The binder covers an exposed strand, the loop before it and nearby helices on its target, a nuclear transport factor 2 family protein from Sphingomonadaceae. This surface mixes nonpolar and charged side chains.

Target: MATNDRLAKLDQRLARVEDELAIQRLLASYGPLADAGLGPQTAALWTEDGAYDPGGVARAEGRDALIRIYHGERHQGLVRRGSMHMTAPAQVSIHGDHAEAVGYSMLALNAGEQFTLLRASINHWTLARTPDGWRIVERTNRVLDGSPEAHDLLSRADR

Starting binder: DAKIRIINREALMRLLEEMKEEREDYPDDEDFVEQVDEMLDFLRQNPDDDEFFEFAFDILSFFI

The predicted pose of the binder on its target:
């Protein structure tokens, strides 16, 4: 193998690793930003037209909608009490400038004398490379309630 | 302008009924029950409408 071919393949392998780490960093940023009540910074994890379906009843579309939801009184109430949106390490698949991920998340709330677990969920993310880095295109969240919808997302881990 | 879309109307209505029954999570918000009832009435009277409600932003803000 010629020296230039080896360097090109090493560059490709390094770019693949860097993409994986960038996506993991992006997904790990969500919990702290949401729990700090930082709506614009949380929404900036998505593309401009990105969407979030948090539970299968309704879908927020675009960063402006996301900002409004994270600034909503119900979420800000959780922020004031103390909450932890925990995102487990996700299983990531990268295909050029697009990627998808599957992973658990949990929401714990400070109930005073103890923390309580409010939700445990499975997530599916689609992601795109943008000039500013990787961003979420769509996030789909389903509570782990034994439903076909939750099981469908869980099955996306089969790869 | 409508940036929230209804995905599952029946599930949304069930969620709204449950939130009304669990009022301790919304103390001192006497308008909350009225807002939920107004949204339930709208959903019942407009079964084919998937348009955004202003109140839906506050409801969804609890589930993110």
């Amino acid at each position: 193998m010629a020296t230039n071919d080896r360097l090109a393949k090493l560059d490709q392998r390094l770019a693949r690793v860097e993409d994986e780490l960038a996506i993991q960093r992006l997904l790990a940023s969500y919990g702290p930003l949401a729990d700090a009540g930082l709506g614009p910074q949380t929404a900036a994890l998505w593309t401009e037209d990105g969407a979030y379906d948090p539970g299968g009843v309704a879908r927020a579309e675009g960063r402006d909608a996301l900002i409004r939801i994270y600034h909503g009184e119900r979420h800000q109430g959780l922020v004031r009490r103390g909450s932890m949106h925990m995102t487990a390490p996700a299983q990531v698949s990268i295909h050029g400038d697009h990627a998808e991920a599957v992973g658990y998340s949990m929401l714990a709330l400070n109930a005073g004398e103890q923390f309580t677990l409010l939700r445990a969920s499975i997530n599916h993310w689609t992601l795109a490379r943008t000039p500013d880095g990787w961003r979420i295109v769509e996030r789909t969240n389903r509570v782990l309630d034994g439903s076909p919808e939750a099981h469908d997302l869980l099955s996306r881990a089969d790869r | 302008d409508a940036k929230i879309r209804i995905i599952n109307r029946e599930a949304l209505m069930r969620l709204l009924e449950e939130m009304k029954e669990e009022r301790e999570d919304y103390p001192d918000d006497e308008d909350f029950v009225e807002q939920v009832d107004e949204m339930l009435d709208f959903l019942r009277q407009n079964p084919d409408d998937d348009e955004f409600f202003e109140f839906a932003f506050d409801i969804l803000s609890f589930f993110i």

All structures and effects here come from a model's assessment of the interface, not from measurement. Swaps are always in the binder, and the starting binder is initially the best design so far.

Problem: Binder R5 forms a salt bridge with target E61, binder F57 rests on target A65, R68 and I69, and binder F62 on target R74. What does R5W+F57Y+F62Q do?

Solution: Predicted affinity falls sharply, and the model cannot place the binder reliably. Losing the salt bridge may contribute, but no swap can be singled out.

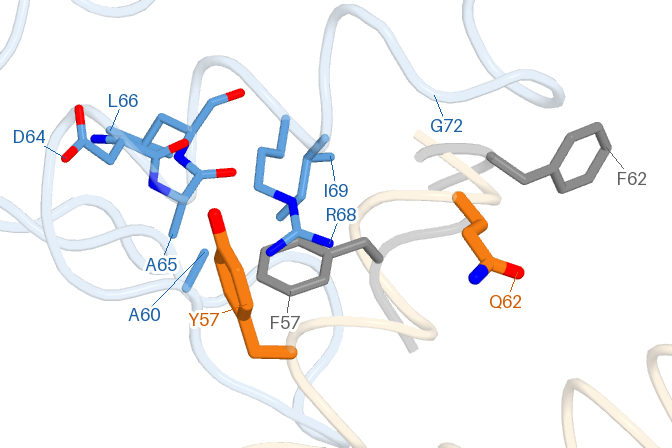
F57Y and F62Q on the earlier pose near target A65, R68 and I69, with old side chains gray, new ones orange and target residues blue. In every panel, a dashed line is a polar contact in that particular model; the text follows the consensus of the predictions, so the two can differ.

Problem: Binder Y26 has no lasting contact, F57 lies against target I69, and binder F63 grazes target P54 and R119. How does Y26H+F57Y+F63Y compare?

Solution: It scores level with the best design so far. Binder Y57 keeps the same partners, so there seems to be room for its hydroxyl.

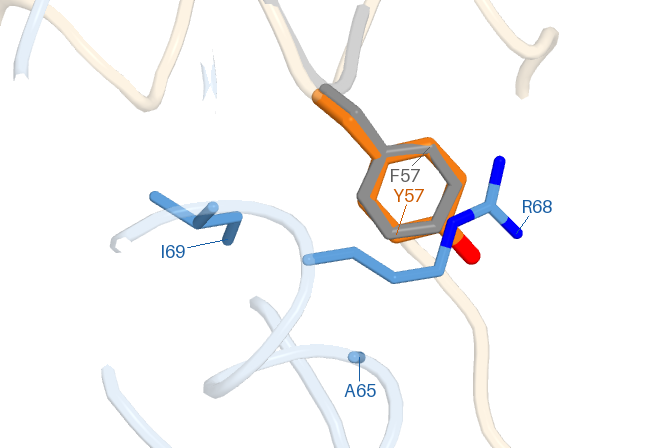
F57Y beside target A65, R68 and I69.

Problem: Binder K3 pairs its backbone with target E61, binder I4 touches target A60, and binder S61 hydrogen-bonds to the backbone of target R74 and H75. What about K3Y+I4W+S61Q?

Solution: The mutant underperforms in silico. Binder W4 touches more of the target, but Q61 loses the serine's hydrogen bonds, perhaps because it is too long for that spot.

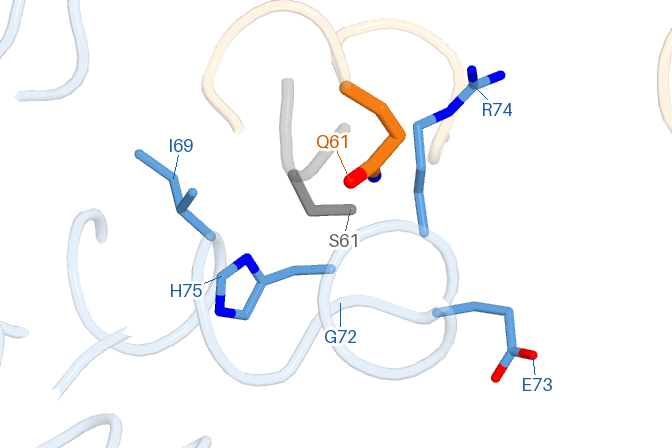
S61Q near target I69, G72, R74 and H75.

Problem: Binder I6 skims target V57 and A58, binder F57 covers target A65, R68 and I69, and binder D58 pairs with target R74. What follows from I6V+F57A+D58E?

Solution: Predicted affinity holds steady. Binder A57 retains only target R68, with which binder E58 now forms a salt bridge, possibly offsetting the lost packing.

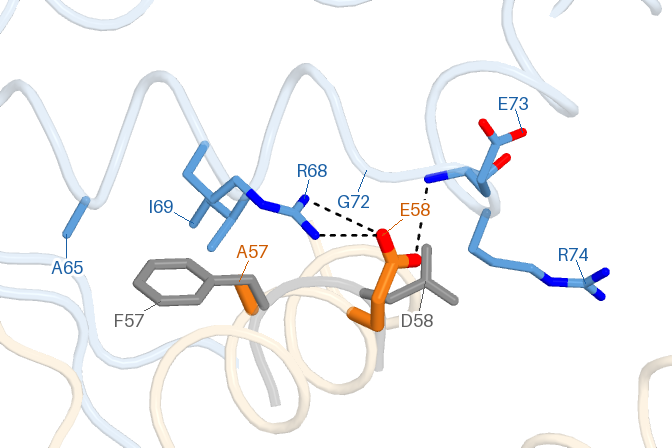
D58E and F57A near target R68, I69 and R74.

Problem: Binder I4 meets target A60, binder A11 brushes target V57, and binder S61 nestles against target I69 and G72. How does I4D+A11W+S61E fare?

Solution: It is far less likely to bind, by the model, which finds no trustworthy pose. Putting acids into close-packed positions is a plausible cost.

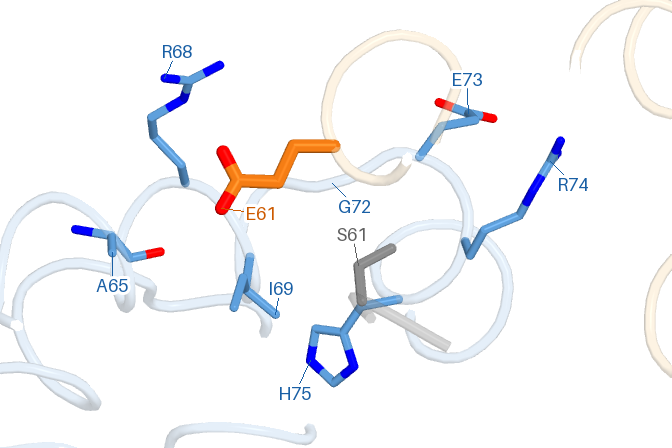
S61E on the earlier pose near target I69, G72 and H75.

Problem: Binder I6 and A11 graze target V57, while binder F62 leans on target R74. What does I6V+A11T+F62L change?

Solution: The mutant scores about the same. Binder T11 settles against target V57, and binder L62 keeps the phenylalanine's contacts, suggesting that no ring is needed there.

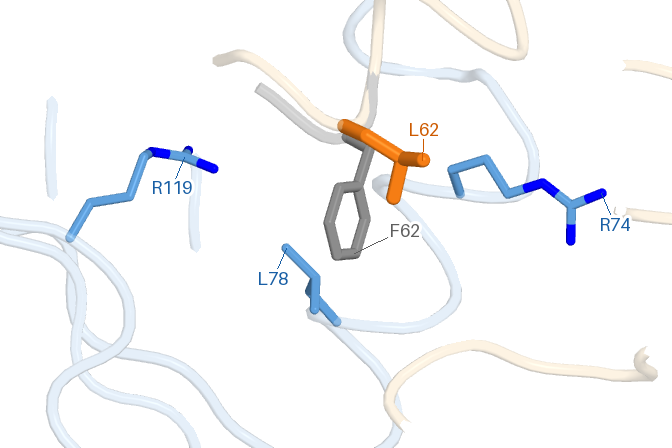
F62L beside target R74, L78 and R119.

Problem: Binder N8 pairs its backbone with target V57, binder L60 sits on target P54, A58 and I69, and binder F63 skims target P54. What happens with N8Q+L60I+F63R?

Solution: It scores far below the best design so far, with no dependable pose. Isoleucine's branching may fit poorly, or the new arginine may repel target R119.

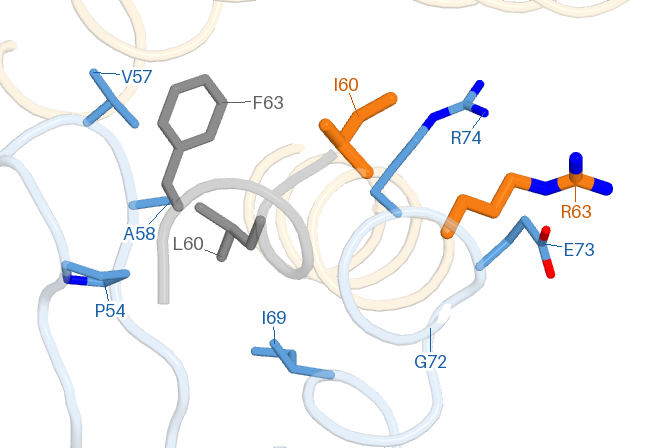
F63R and L60I on the earlier pose near target P54, A58 and I69.

Problem: Binder K3 and R5 run along the target strand at E61 and R59, and binder F57 covers target I69. How does K3A+R5K+F57G perform?

Solution: Predicted affinity drops steeply, and the binder's placement becomes uncertain. Glycine removes the packing side chain and may loosen the binder's last helix, though the strand swaps could also matter.

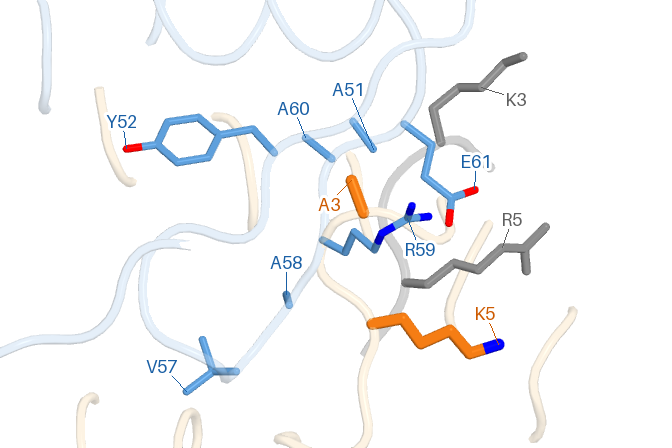
R5K and K3A on the earlier pose near target R59, A60 and E61.

Problem: Binder K3 bonds through its backbone to target E61, binder L15 touches target V57, and binder F55 has no steady partner. What about K3R+L15Q+F55Q?

Solution: The mutant outperforms in silico, and all three swaps carry forward. Binder R3 keeps the backbone bond and Q15 eases away from the target. Elsewhere, binder L60 gains target A60 and binder F63 gains target V57, but the contacts offer no clear explanation.

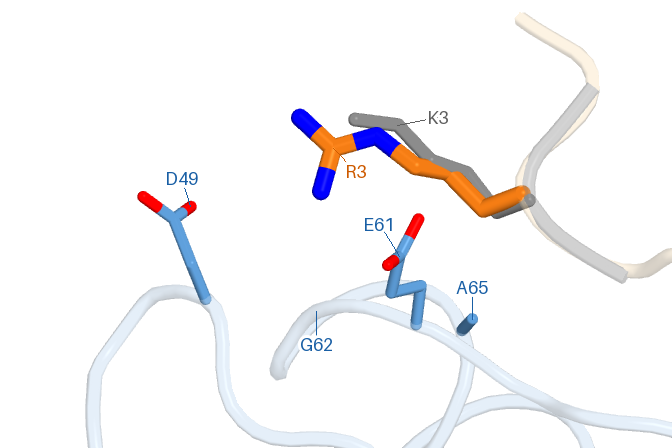
K3R near target D49, E61 and G62.

Problem: Binder E38 has no stable contact, D58 now only grazes target G72 and E73, and binder S61 hydrogen-bonds to the backbone of target I69 and H75. What does E38R+D58E+S61V do?

Solution: Predicted affinity falls. Binder R38 and E58 find no partner. Binder V61 packs against target I69 but lacks serine's hydroxyl, probably a poor trade in this pose.

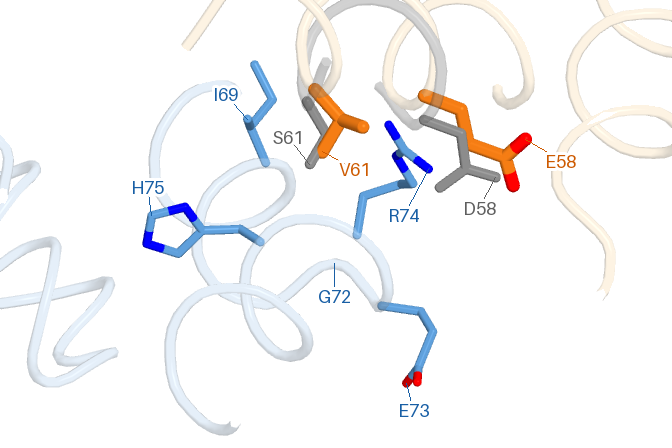
S61V and D58E near target I69, G72 and H75.

Problem: Binder I7 lies on target V57, A58 and R59, binder D58 skims target G72 and E73, and binder F62 rests on target R74. How does I7L+D58E+F62A compare?

Solution: It is more likely to bind, by the model, and becomes the best design so far. The pose shifts. Binder L7 keeps target V57 and A58, and binder A62 fits against target R74 and H75. Salt bridges form from binder E58 to target R68 and from binder R3 to target E61. The smaller alanine may permit this rearrangement, though no swap is tested alone.

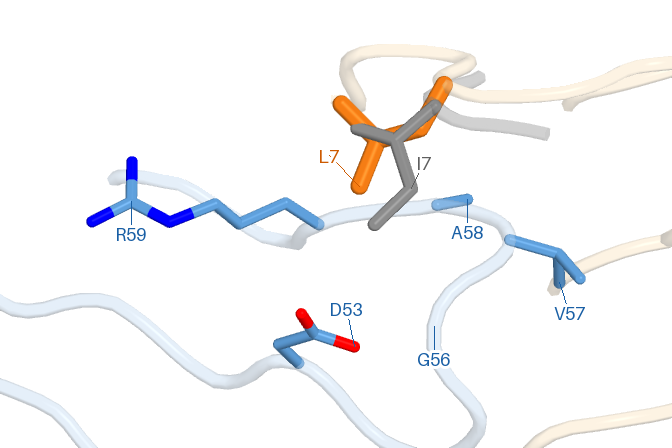
I7L beside target V57, A58 and R59.

Problem: Binder M19 brushes target R119, binder E38 still lacks a partner, and binder S61 now only skims target P54 and I69. What follows from M19I+E38R+S61V?

Solution: Predicted affinity rises, and these swaps are kept. Binder I19 and R38 add no contacts, while V61 packs against target P54 and I69. E38R and S61V were part of a losing mutant earlier. The likely difference is that the shifted pose has already cost serine its hydrogen bonds and offers valine a nonpolar patch.

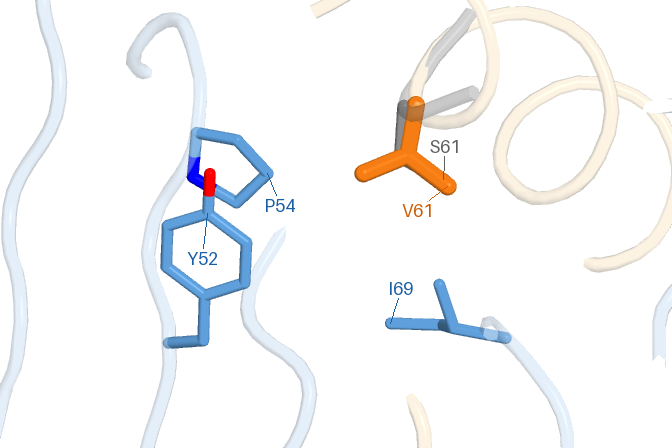
S61V beside target Y52, P54 and I69.

Problem: Binder A11 grazes target V57, binder F57 now covers target P54, A58 and I69, and binder I64 touches target P54. How does A11G+F57A+I64S fare?

Solution: The mutant scores below the best design so far. Binder S64 gains a backbone hydrogen bond to target Y52, but both S64 and A57 leave target P54. F57A was tolerated in the earlier pose, so the ring may matter more now.

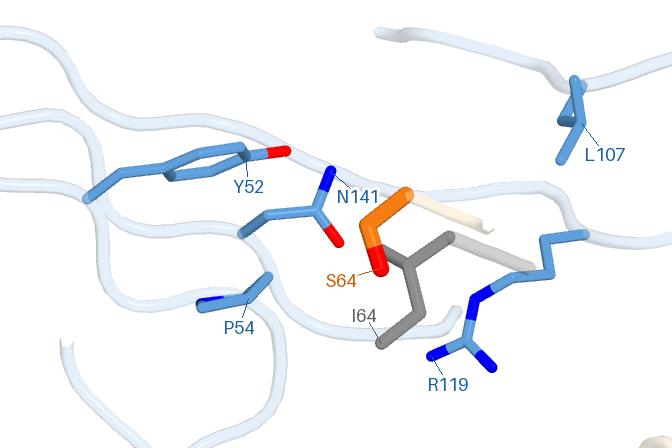
I64S near target Y52, P54 and R119.

Problem: Binder D1 brushes target E61, binder I4 leans on target R68, and binder P27 has no regular contact. What does D1G+I4V+P27L do?

Solution: It underperforms in silico. The shorter binder V4 no longer reaches target R68. Binder D29 also loses its salt bridge to target R81, perhaps because replacing proline alters their shared loop.

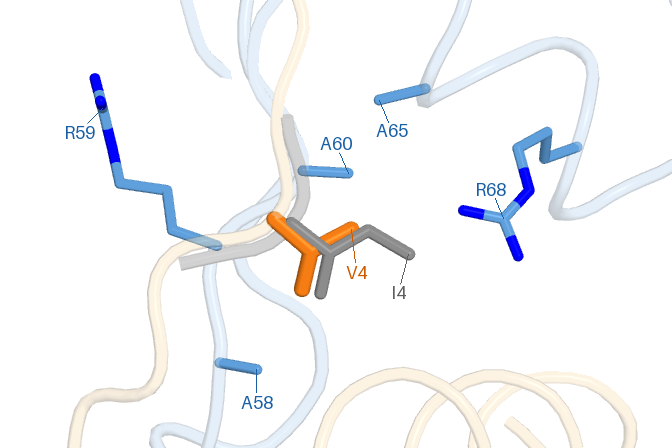
I4V near target A58, A60 and R68.

Problem: Binder I6 skims target V57, binder R23 sits near the like-charged target R81, and binder F57 covers target P54, A58 and I69. What happens with I6V+R23V+F57A?

Solution: Predicted affinity falls a long way. Binder V23 removes the like-charge pairing, but A57 only grazes target A58. Lost ring packing is again a suspect, although R23V may share the blame.

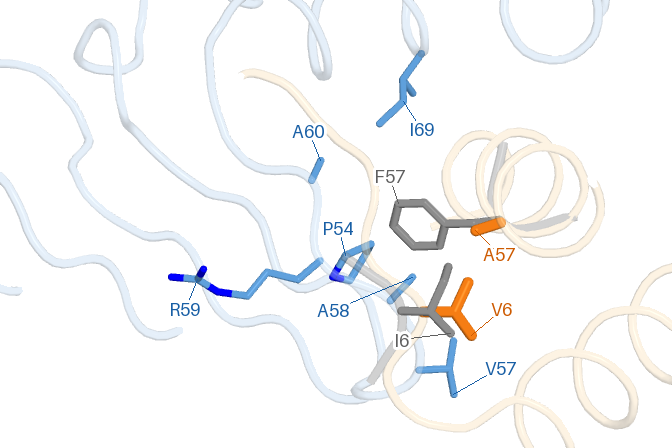
F57A and I6V near target P54, A58 and I69.

Problem: Binder D29 pairs with target R81, binder V61 sits on target P54 and I69, and binder A62 on target R74 and H75. What about D29S+V61I+A62W?

Solution: The mutant is much less likely to bind, by the model. The pose moves, and none of the new residues holds a contact. The salt bridge is gone, and the bulkier side chains probably displace the binder's last helix.

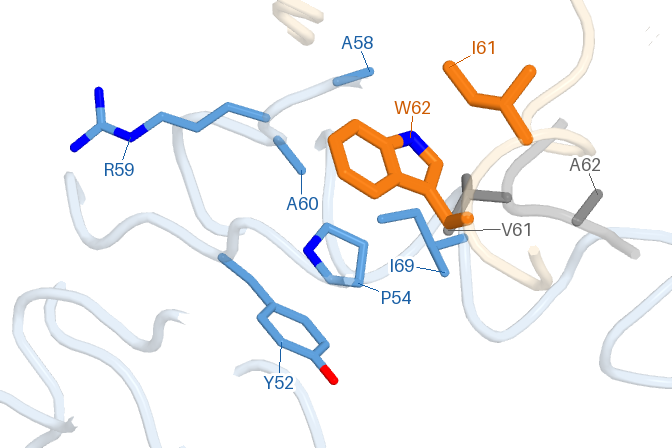
A62W and V61I near target P54, A58 and I69, with the old binder laid onto the new pose.

The best design overall carries K3R+I7L+L15Q+M19I+E38R+F55Q+D58E+S61V+F62A. It scores far above the start, with a confidently predicted interface.

Final binder: DARIRILNREALMRQLEEIKEEREDYPDDEDFVEQVDRMLDFLRQNPDDDEFFEQAFEILVAFI

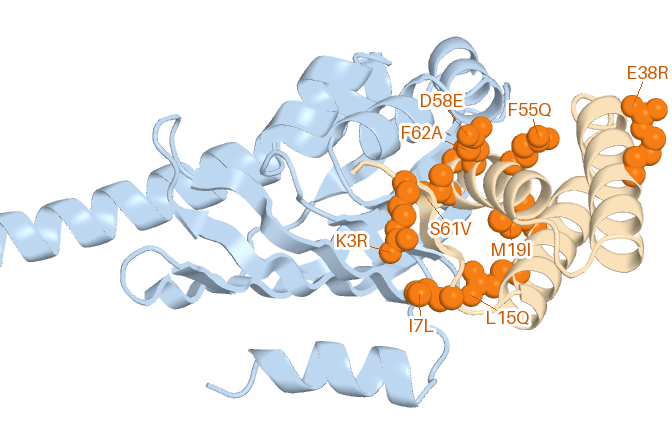
The whole final complex, with the target pale blue, the binder pale orange and side chains that differ from the start as orange spheres.

The predictions favor a binder whose R3, R5, L7 and N8 pair their backbones with target E61, R59 and V57, with both binder arginines also forming salt bridges to target E61. The nonpolar patch of target P54, A58 and I69 suits a ring at binder position 57, valine at 61 and a nonpolar residue at 64. A small side chain at binder 62 fits against target R74 and H75, and isoleucine at binder 4 reaches target R68.

Acids complement the target's arginines: binder E54 and E58 meet target R68, binder D29 meets target R81, and binder E22 meets target R119. In the final pose, the predictions argue against shrinking binder I4, F57 or I64, enlarging V61 and A62, or removing D29's charge. Because every mutant combines several swaps, these preferences remain inferences.